# Nanobody mutations against DNA damage-inducible protein I

The target was DNA damage-inducible protein I from Budviciaceae, possibly a single domain of it.

Target sequence: MRVEITIDKRNQKQLPSDGLAVVENELQERLSKKYPGTGIRVRFSSATSISVTGGSKDQSAAVNKIVEQMFEESEEWMSN

Starting nanobody, numbered sequentially like the target and not by an antibody scheme: QVQLVESGGGLVQPGGSLRLSCAASGSIDDIFAAGWYRQAPGEQRESVASMIGRSFALYADSVKGRFTISRDNAKNTVALQMNSLKPEDTAVYYCHANVFAGGVTEDYWGQGTQVTVSS

Predicted starting complex, target first:
Amino acid sequence: MRVEITIDKRNQKQLPSDGLAVVENELQERLSKKYPGTGIRVRFSSATSISVTGGSKDQSAAVNKIVEQMFEESEEWMSN
Amino acid sequence: QVQLVESGGGLVQPGGSLRLSCAASGSIDDIFAAGWYRQAPGEQRESVASMIGRSFALYADSVKGRFTISRDNAKNTVALQMNSLKPEDTAVYYCHANVFAGGVTEDYWGQGTQVTVSS
């Protein structure tokens, strides 16, 4: 299973220093027990989106909910 | 299966306000991310505002403090409140949504709505 998050490159200043790594590390923590070995990539692109590939429909649904909740809680992990 | 329809565009004077709305139709389990993008003639499409989940929002520097992205509690509608509009905001505005439906996540784009700011 692979998860890719893209963030619009024009939003770089609104992220903390090393913001892509911060997002990647937080997602790795949230997925590590339930979905060990999931490939995670976070990068800048021209649109903000998520892609989940190589998983079942149920796995994709669960991962989407995890990522959504992660960003709902962004004040807990994205601050300095 | 999923269609995005923008509304709320139009002609407005500098300093005016508009509210864009984007309604998603079809069978949808969730909208993971949504945003507004704009394109002026001869230019590349640029990000205006985007939102991941229901509360994490990002804005272009040129609109920060003037525009607000929000989602309806029904979660199938995304809005852009545009205040203190300037001639430089003139463009076609496109809704984007990253939609989870039928076990997959896919990106959808609306057809666009014209916003014209002119004295």

All structures and effects described here are computed predictions, and none has been checked by experiment.

## N98W

With N98W, in the binder's CDR3, computed binding went down sharply from that of the starting design. N98 had rested against target S49 and hydrogen-bonded to the backbone of target I50, both in a strand. An asparagine amide is well suited to pairing with exposed backbone groups. Tryptophan is much larger and may have found no room, but the variant could not be placed on the target with confidence, so its contacts are unknown. The starting design remained the running best.

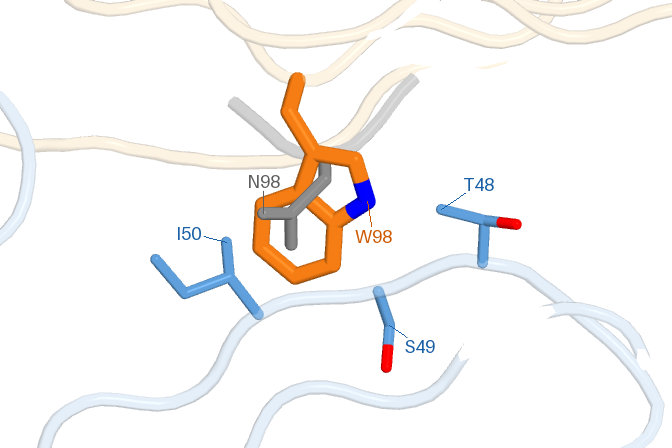
Binder mutation N98W beside target T48, S49 and I50, with the old side chain in gray, the new one in orange and target residues in blue. Dashes in these pictures mark polar contacts in a single prediction; a bond that most other predictions lack is treated as absent in the text.

## D30E and F56Q

The pair D30E in CDR1 and F56Q in CDR2 was predicted to be severely damaging. Binder D30 had sat near the like charge of target E68, and binder F56 had lain against target F71, S74 and M78. Glutamate kept the negative charge on a longer arm, while glutamine put a polar group where a ring had met a largely hydrophobic patch. No reliable binding mode emerged. Losing the ring is a plausible cause, but the two effects cannot be separated, and neither mutation was kept.

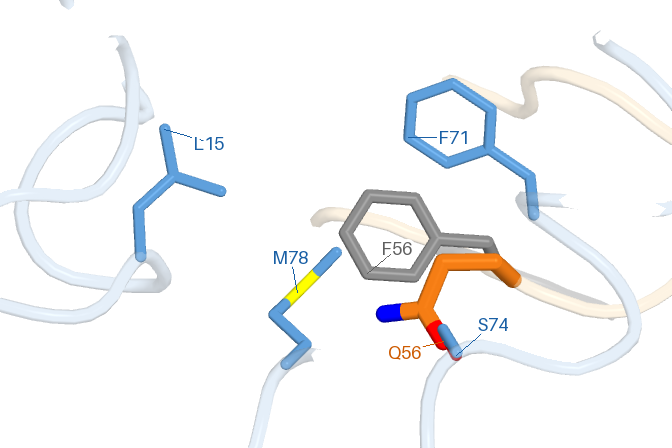
Binder mutation F56Q with target L15, F71, S74 and M78.

## N98F

N98F made a poorer predicted binder than the running best. Phenylalanine still touched target S49, but its side chain could not hydrogen-bond to the I50 backbone. Binder Y37 also lost its bond to the backbone of target T48. New salt bridges, from binder R54 to target E72 and binder R71 to target E68, evidently did not compensate. This suggested that polar pairing with the target backbone mattered here, and N98 stayed.

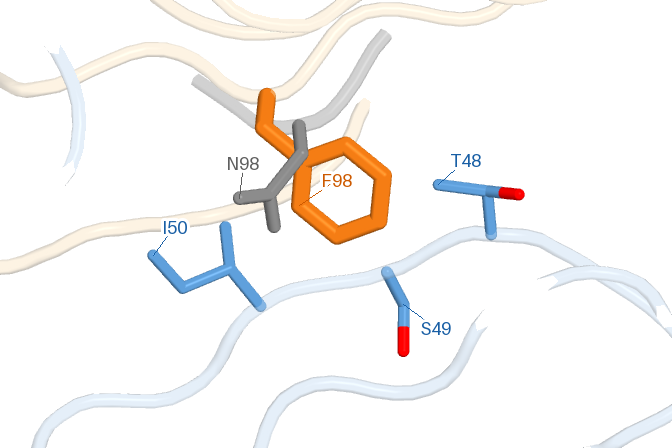
Binder mutation N98F with target T48, S49 and I50.

## D107Q

D107Q, in CDR3, was predicted to be tolerated, with no clear gain or loss. The aspartate had only grazed target S49, whereas the longer, neutral glutamine lay against it and formed a hydrogen bond. Other contacts shifted both ways: binder S50 gained a bond to target T48, for example, while binder F32 drew away from target I50. An added hydrogen bond need not improve a design, and this mutation was not carried forward.

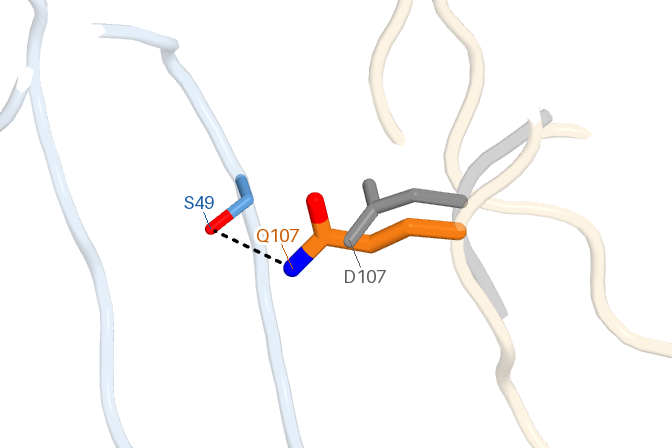
Binder mutation D107Q with target S49.

## F32Y

Computed binding stayed about level with F32Y, in CDR1. The phenylalanine had been seated against target I50, V67 and E68, between a strand and a helix. Tyrosine kept the I50 contact and met N64 in place of V67 and E68, so the site appeared to accept either ring. Binder R54 and S55 lost their hydrogen bonds to target E72 without an evident net cost. F32 was retained.

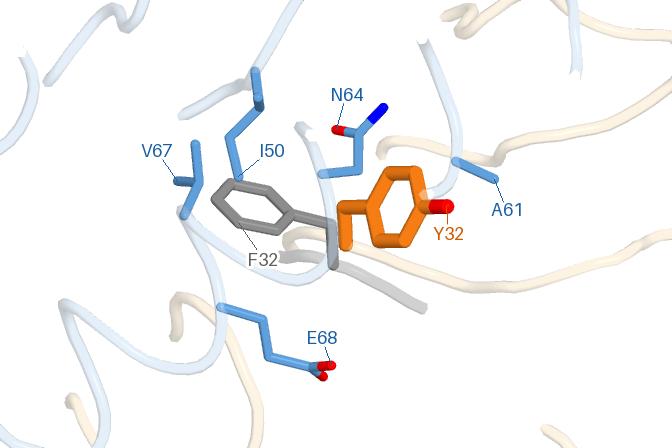
Binder mutation F32Y with target I50, A61, N64, V67 and E68.

## F100Y

The CDR3 variant F100Y was neither superior nor inferior by the score. F100 had covered target S60, A61 and N64 along a helix. Tyrosine stayed on A61 and hydrogen-bonded to the backbone of target K57, perhaps an even trade of surface contact for a polar bond. The bonds from binder R54 and S55 to target E72 again disappeared, hinting that they contributed little. The running best was unchanged.

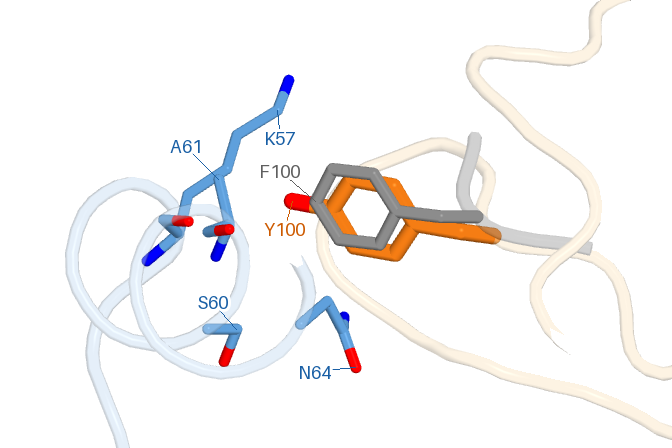
Binder mutation F100Y with target K57, S60, A61 and N64.

## S55R

S55R, in CDR2, was computed to be roughly neutral. Serine had hydrogen-bonded to target E72 through both its backbone and its side chain. Arginine lay along E72, bonded to that residue's backbone and reached a salt bridge with target E75. A positive charge suits this acidic patch, but the cost of ordering and desolvating a long side chain may have cancelled the benefit. The mutation was set aside.

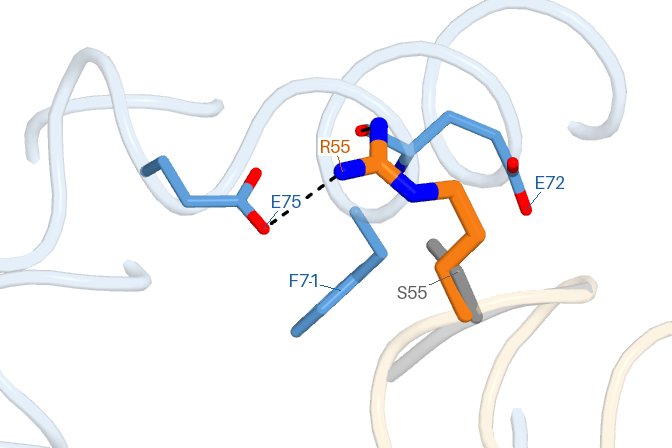
Binder mutation S55R with target F71, E72 and E75.

## R54G

Computed binding went up with R54G, in CDR2. The arginine had hydrogen-bonded to target E72 through its backbone, and glycine did the same. The changes lay elsewhere: binder D30 gained a salt bridge with target K65 and binder H96 settled against target A47, while binder F100 left target N64. Glycine allows backbone angles that other residues disfavor, so it may have let the loop, and with it the nanobody, sit more comfortably. This variant became the running best.

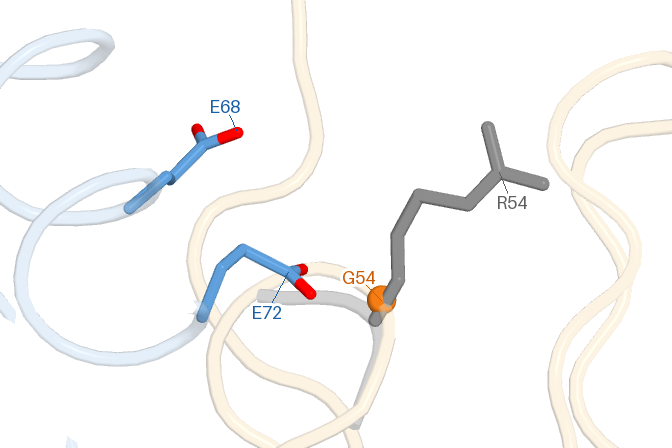
Binder mutation R54G with target E68 and E72.

## D30S

D30S, in CDR1, was computed to be unfavorable relative to the R54G design. The aspartate had been in a mixed environment, paired with target K65 but close to the negative charge of target E68. Serine removed both attraction and repulsion and made no lasting contact of its own. Among other shifts, binder H96 lost its contact with target A47. The salt bridge was probably worth more than the repulsion cost, and D30 was kept.

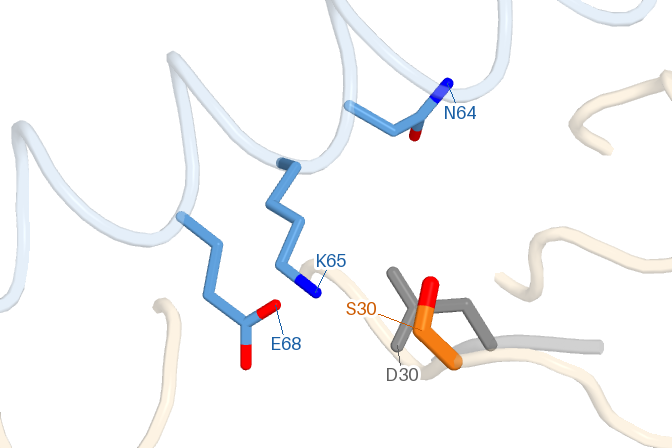
Binder mutation D30S with target N64, K65 and E68.

## S50Y and I52V

Together, the CDR2 mutations S50Y and I52V were inferior by the score. Binder S50 had only brushed target N11 and T48, while tyrosine pressed against T48 and hydrogen-bonded to its backbone. Binder I52 had bridged target T48 and F71, but the shorter valine reached only F71. Binder A33 also lost T48, and binder F32 lost target S49. The ring may have displaced its neighbors, or the valine may have left a gap; the pair could not distinguish these possibilities. Both were discarded.

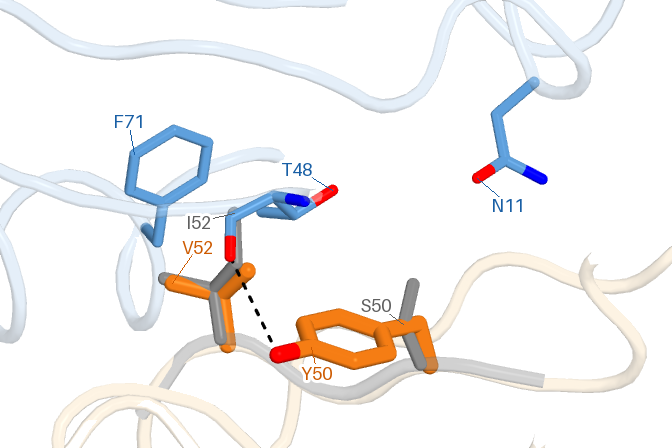
Binder mutations I52V and S50Y with target N11, T48 and F71.

## F100L and G102D

The CDR3 combination of F100L and G102D was predicted to be advantageous. In the running best, F100 had contacted target S60 and A61, and leucine moved this contact along the helix to A61 and N64. Binder G102 had scarcely reached target K57, whereas aspartate formed a salt bridge with it. A smaller hydrophobic group and a complementary charge both made chemical sense, though neither was tested alone. Both joined R54G in the new running best.

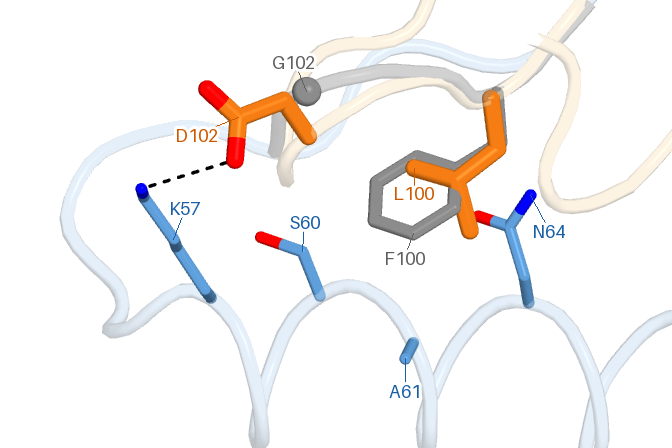
Binder mutations F100L and G102D with target K57, S60, A61 and N64.

## I31S

With I31S, in CDR1, computed binding went down. Isoleucine had made only marginal contact with target E68, and serine was equally marginal near target N64. Next door, binder F32 exchanged target E68 for F71, and some CDR3 contacts were gained. These changes did not explain the loss. The isoleucine may have helped to shape its own loop, and it was left in place.

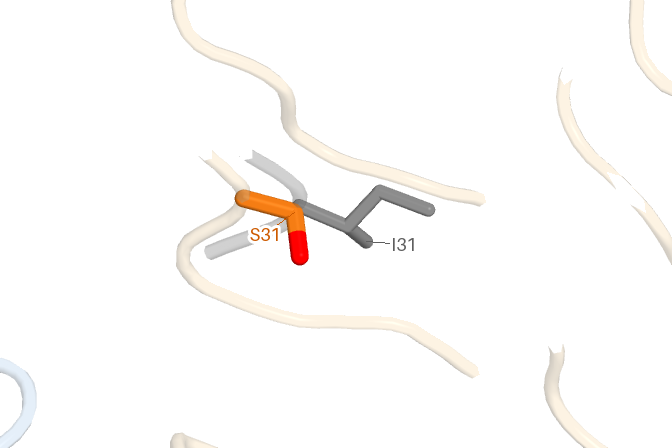
Binder mutation I31S, with no target residue close enough to be drawn.

## G54R

G54R, which restored the original CDR2 residue, gave a poorer predicted binder. In the running best, glycine now only skimmed target E72. Arginine came loosely alongside target E68 and E72 without forming a salt bridge to either, so nearby opposite charges were not enough. The result agreed with R54G and supported the idea that loop conformation mattered here. G54 stayed.

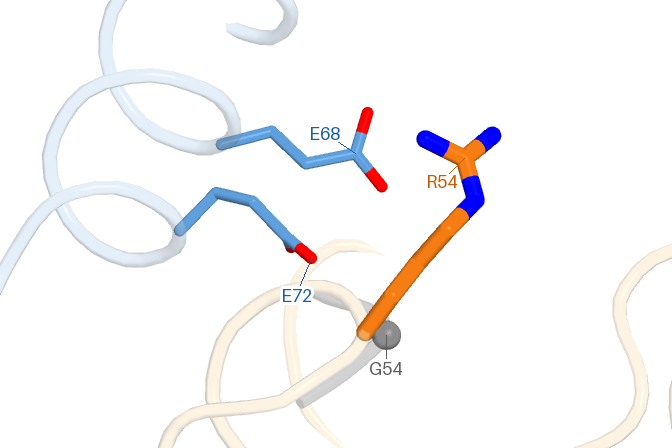
Binder mutation G54R with target E68 and E72.

## N98I

N98I, in CDR3, was computed to be strongly unfavorable. Isoleucine preserved the contact with target S49 but gave up the hydrogen bond to the target I50 backbone. Losses spread across the interface, as binder F32, A33 and L100 parted from target S49, T48 and A61, respectively. Since isoleucine is much smaller than the aromatic residues tried earlier, bulk alone was an unlikely explanation. The missing amide was the common factor, and N98 was retained.

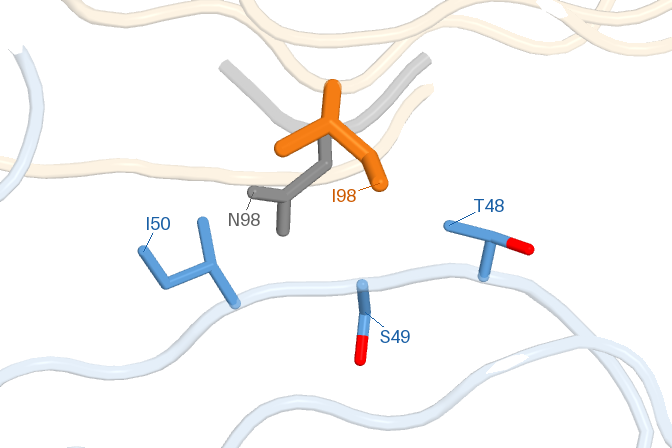
Binder mutation N98I with target T48, S49 and I50.

## S55V

The CDR2 variant S55V was inferior by the score. By this stage serine had only a faint contact with target E72, and valine fitted more closely against it. More contact was not helpful, possibly because a branched nonpolar group shielded the carboxylate from water without offering it a partner. That would fit the earlier tolerance of arginine, which, like serine, can donate hydrogen bonds. The running best kept S55.

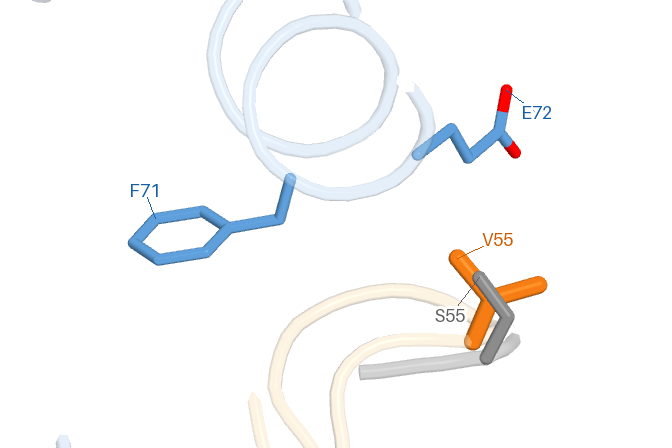
Binder mutation S55V with target F71 and E72.

## Y59F and N98L

Combining Y59F in CDR2 with N98L in CDR3 produced a far poorer predicted binder, with no dependable position on the target. Binder Y59 had bonded to target Q14 through its backbone, which phenylalanine could in principle also do. Leucine, although close to asparagine in shape, could not replace its bond to the target I50 backbone. Earlier variants made N98L the likelier cause, but a contribution from Y59F could not be excluded. Neither was carried forward.

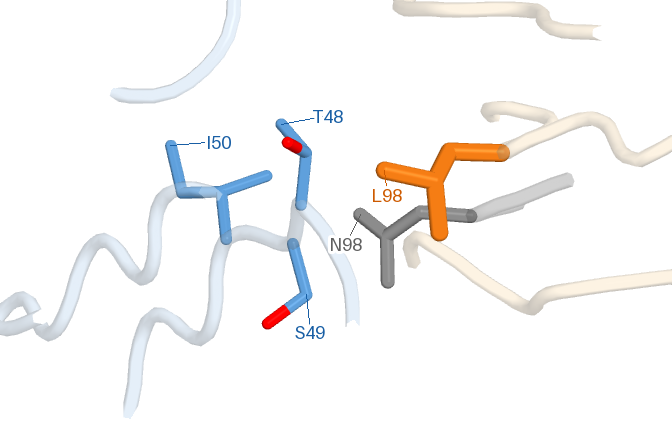
Binder mutation N98L with target T48, S49 and I50.

## T105N

With T105N, in CDR3, computed binding went up sharply. In the running best, threonine had hydrogen-bonded to the backbone of target I50. Asparagine instead lay against I50 and bonded to target N64, linking strand and helix. Binder S50 also gained a hydrogen bond to target N11, and the backbone of binder G103 gained one to target S60. Threonine had made similar I50 and N64 contacts in the starting design, so the gain may have reflected a better fit of the whole loop around the longer amide. This variant became the running best.

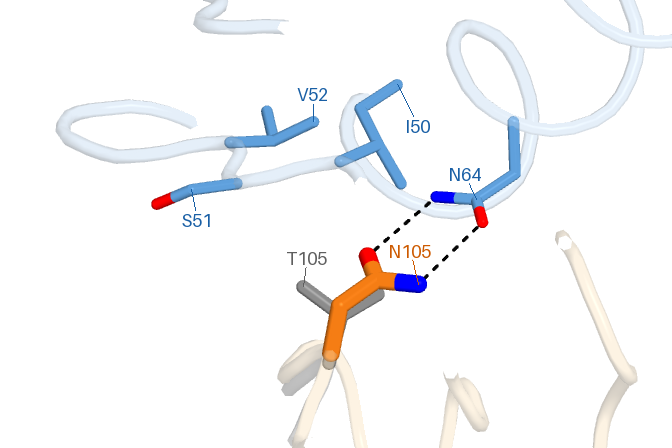
Binder mutation T105N with target I50, S51, V52 and N64.

## The final design and the target's preferences

The best design overall carried R54G, F100L, G102D and T105N. It was a far better predicted binder than the start, and its interface was modelled with confidence.

Final sequence: QVQLVESGGGLVQPGGSLRLSCAASGSIDDIFAAGWYRQAPGEQRESVASMIGGSFALYADSVKGRFTISRDNAKNTVALQMNSLKPEDTAVYYCHANVLADGVNEDYWGQGTQVTVSS

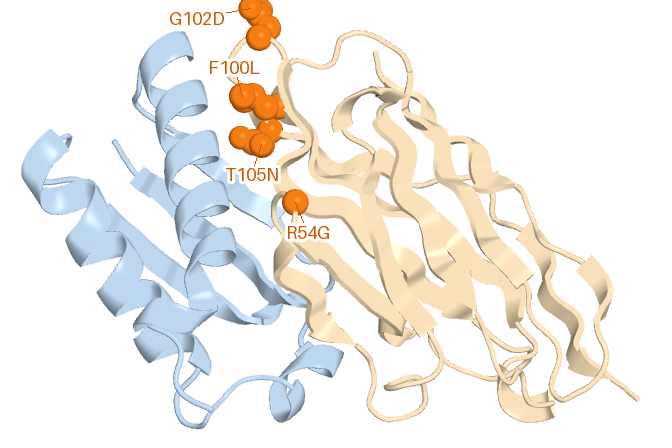
The whole final complex, with the target in pale blue, the binder in pale orange and the side chains that differ from the start as orange spheres.

The predictions favored asparagine at binder position 98, paired with the backbone of target I50, and another at 105, reaching target N64. They also favored glycine over arginine at 54. Acidic residues at binder 30 and 102 matched target K65 and K57, although D102 was only tested together with L100, which lay on target A61 and N64.

Hydrophobic binder side chains carried much of the remaining interface: F32 on target I50 and V67, I52 on T48 and F71, and F56 on F71 and M78. Tyrosine was tolerated at 32, while the case for I52 and F56 rested on their contacts and on paired mutations. Binder framework residues 37 and 44 to 47 met target D8 and R10 but were never varied.

Above all, the predictions argued against a hydrophobic or aromatic replacement for binder N98. They also disfavored serine at binder 30 or 31 and valine at 55. Additional polar contacts with target S49 or E75 brought no net predicted gain, so a new contact was worth judging by what happened to the rest of the interface.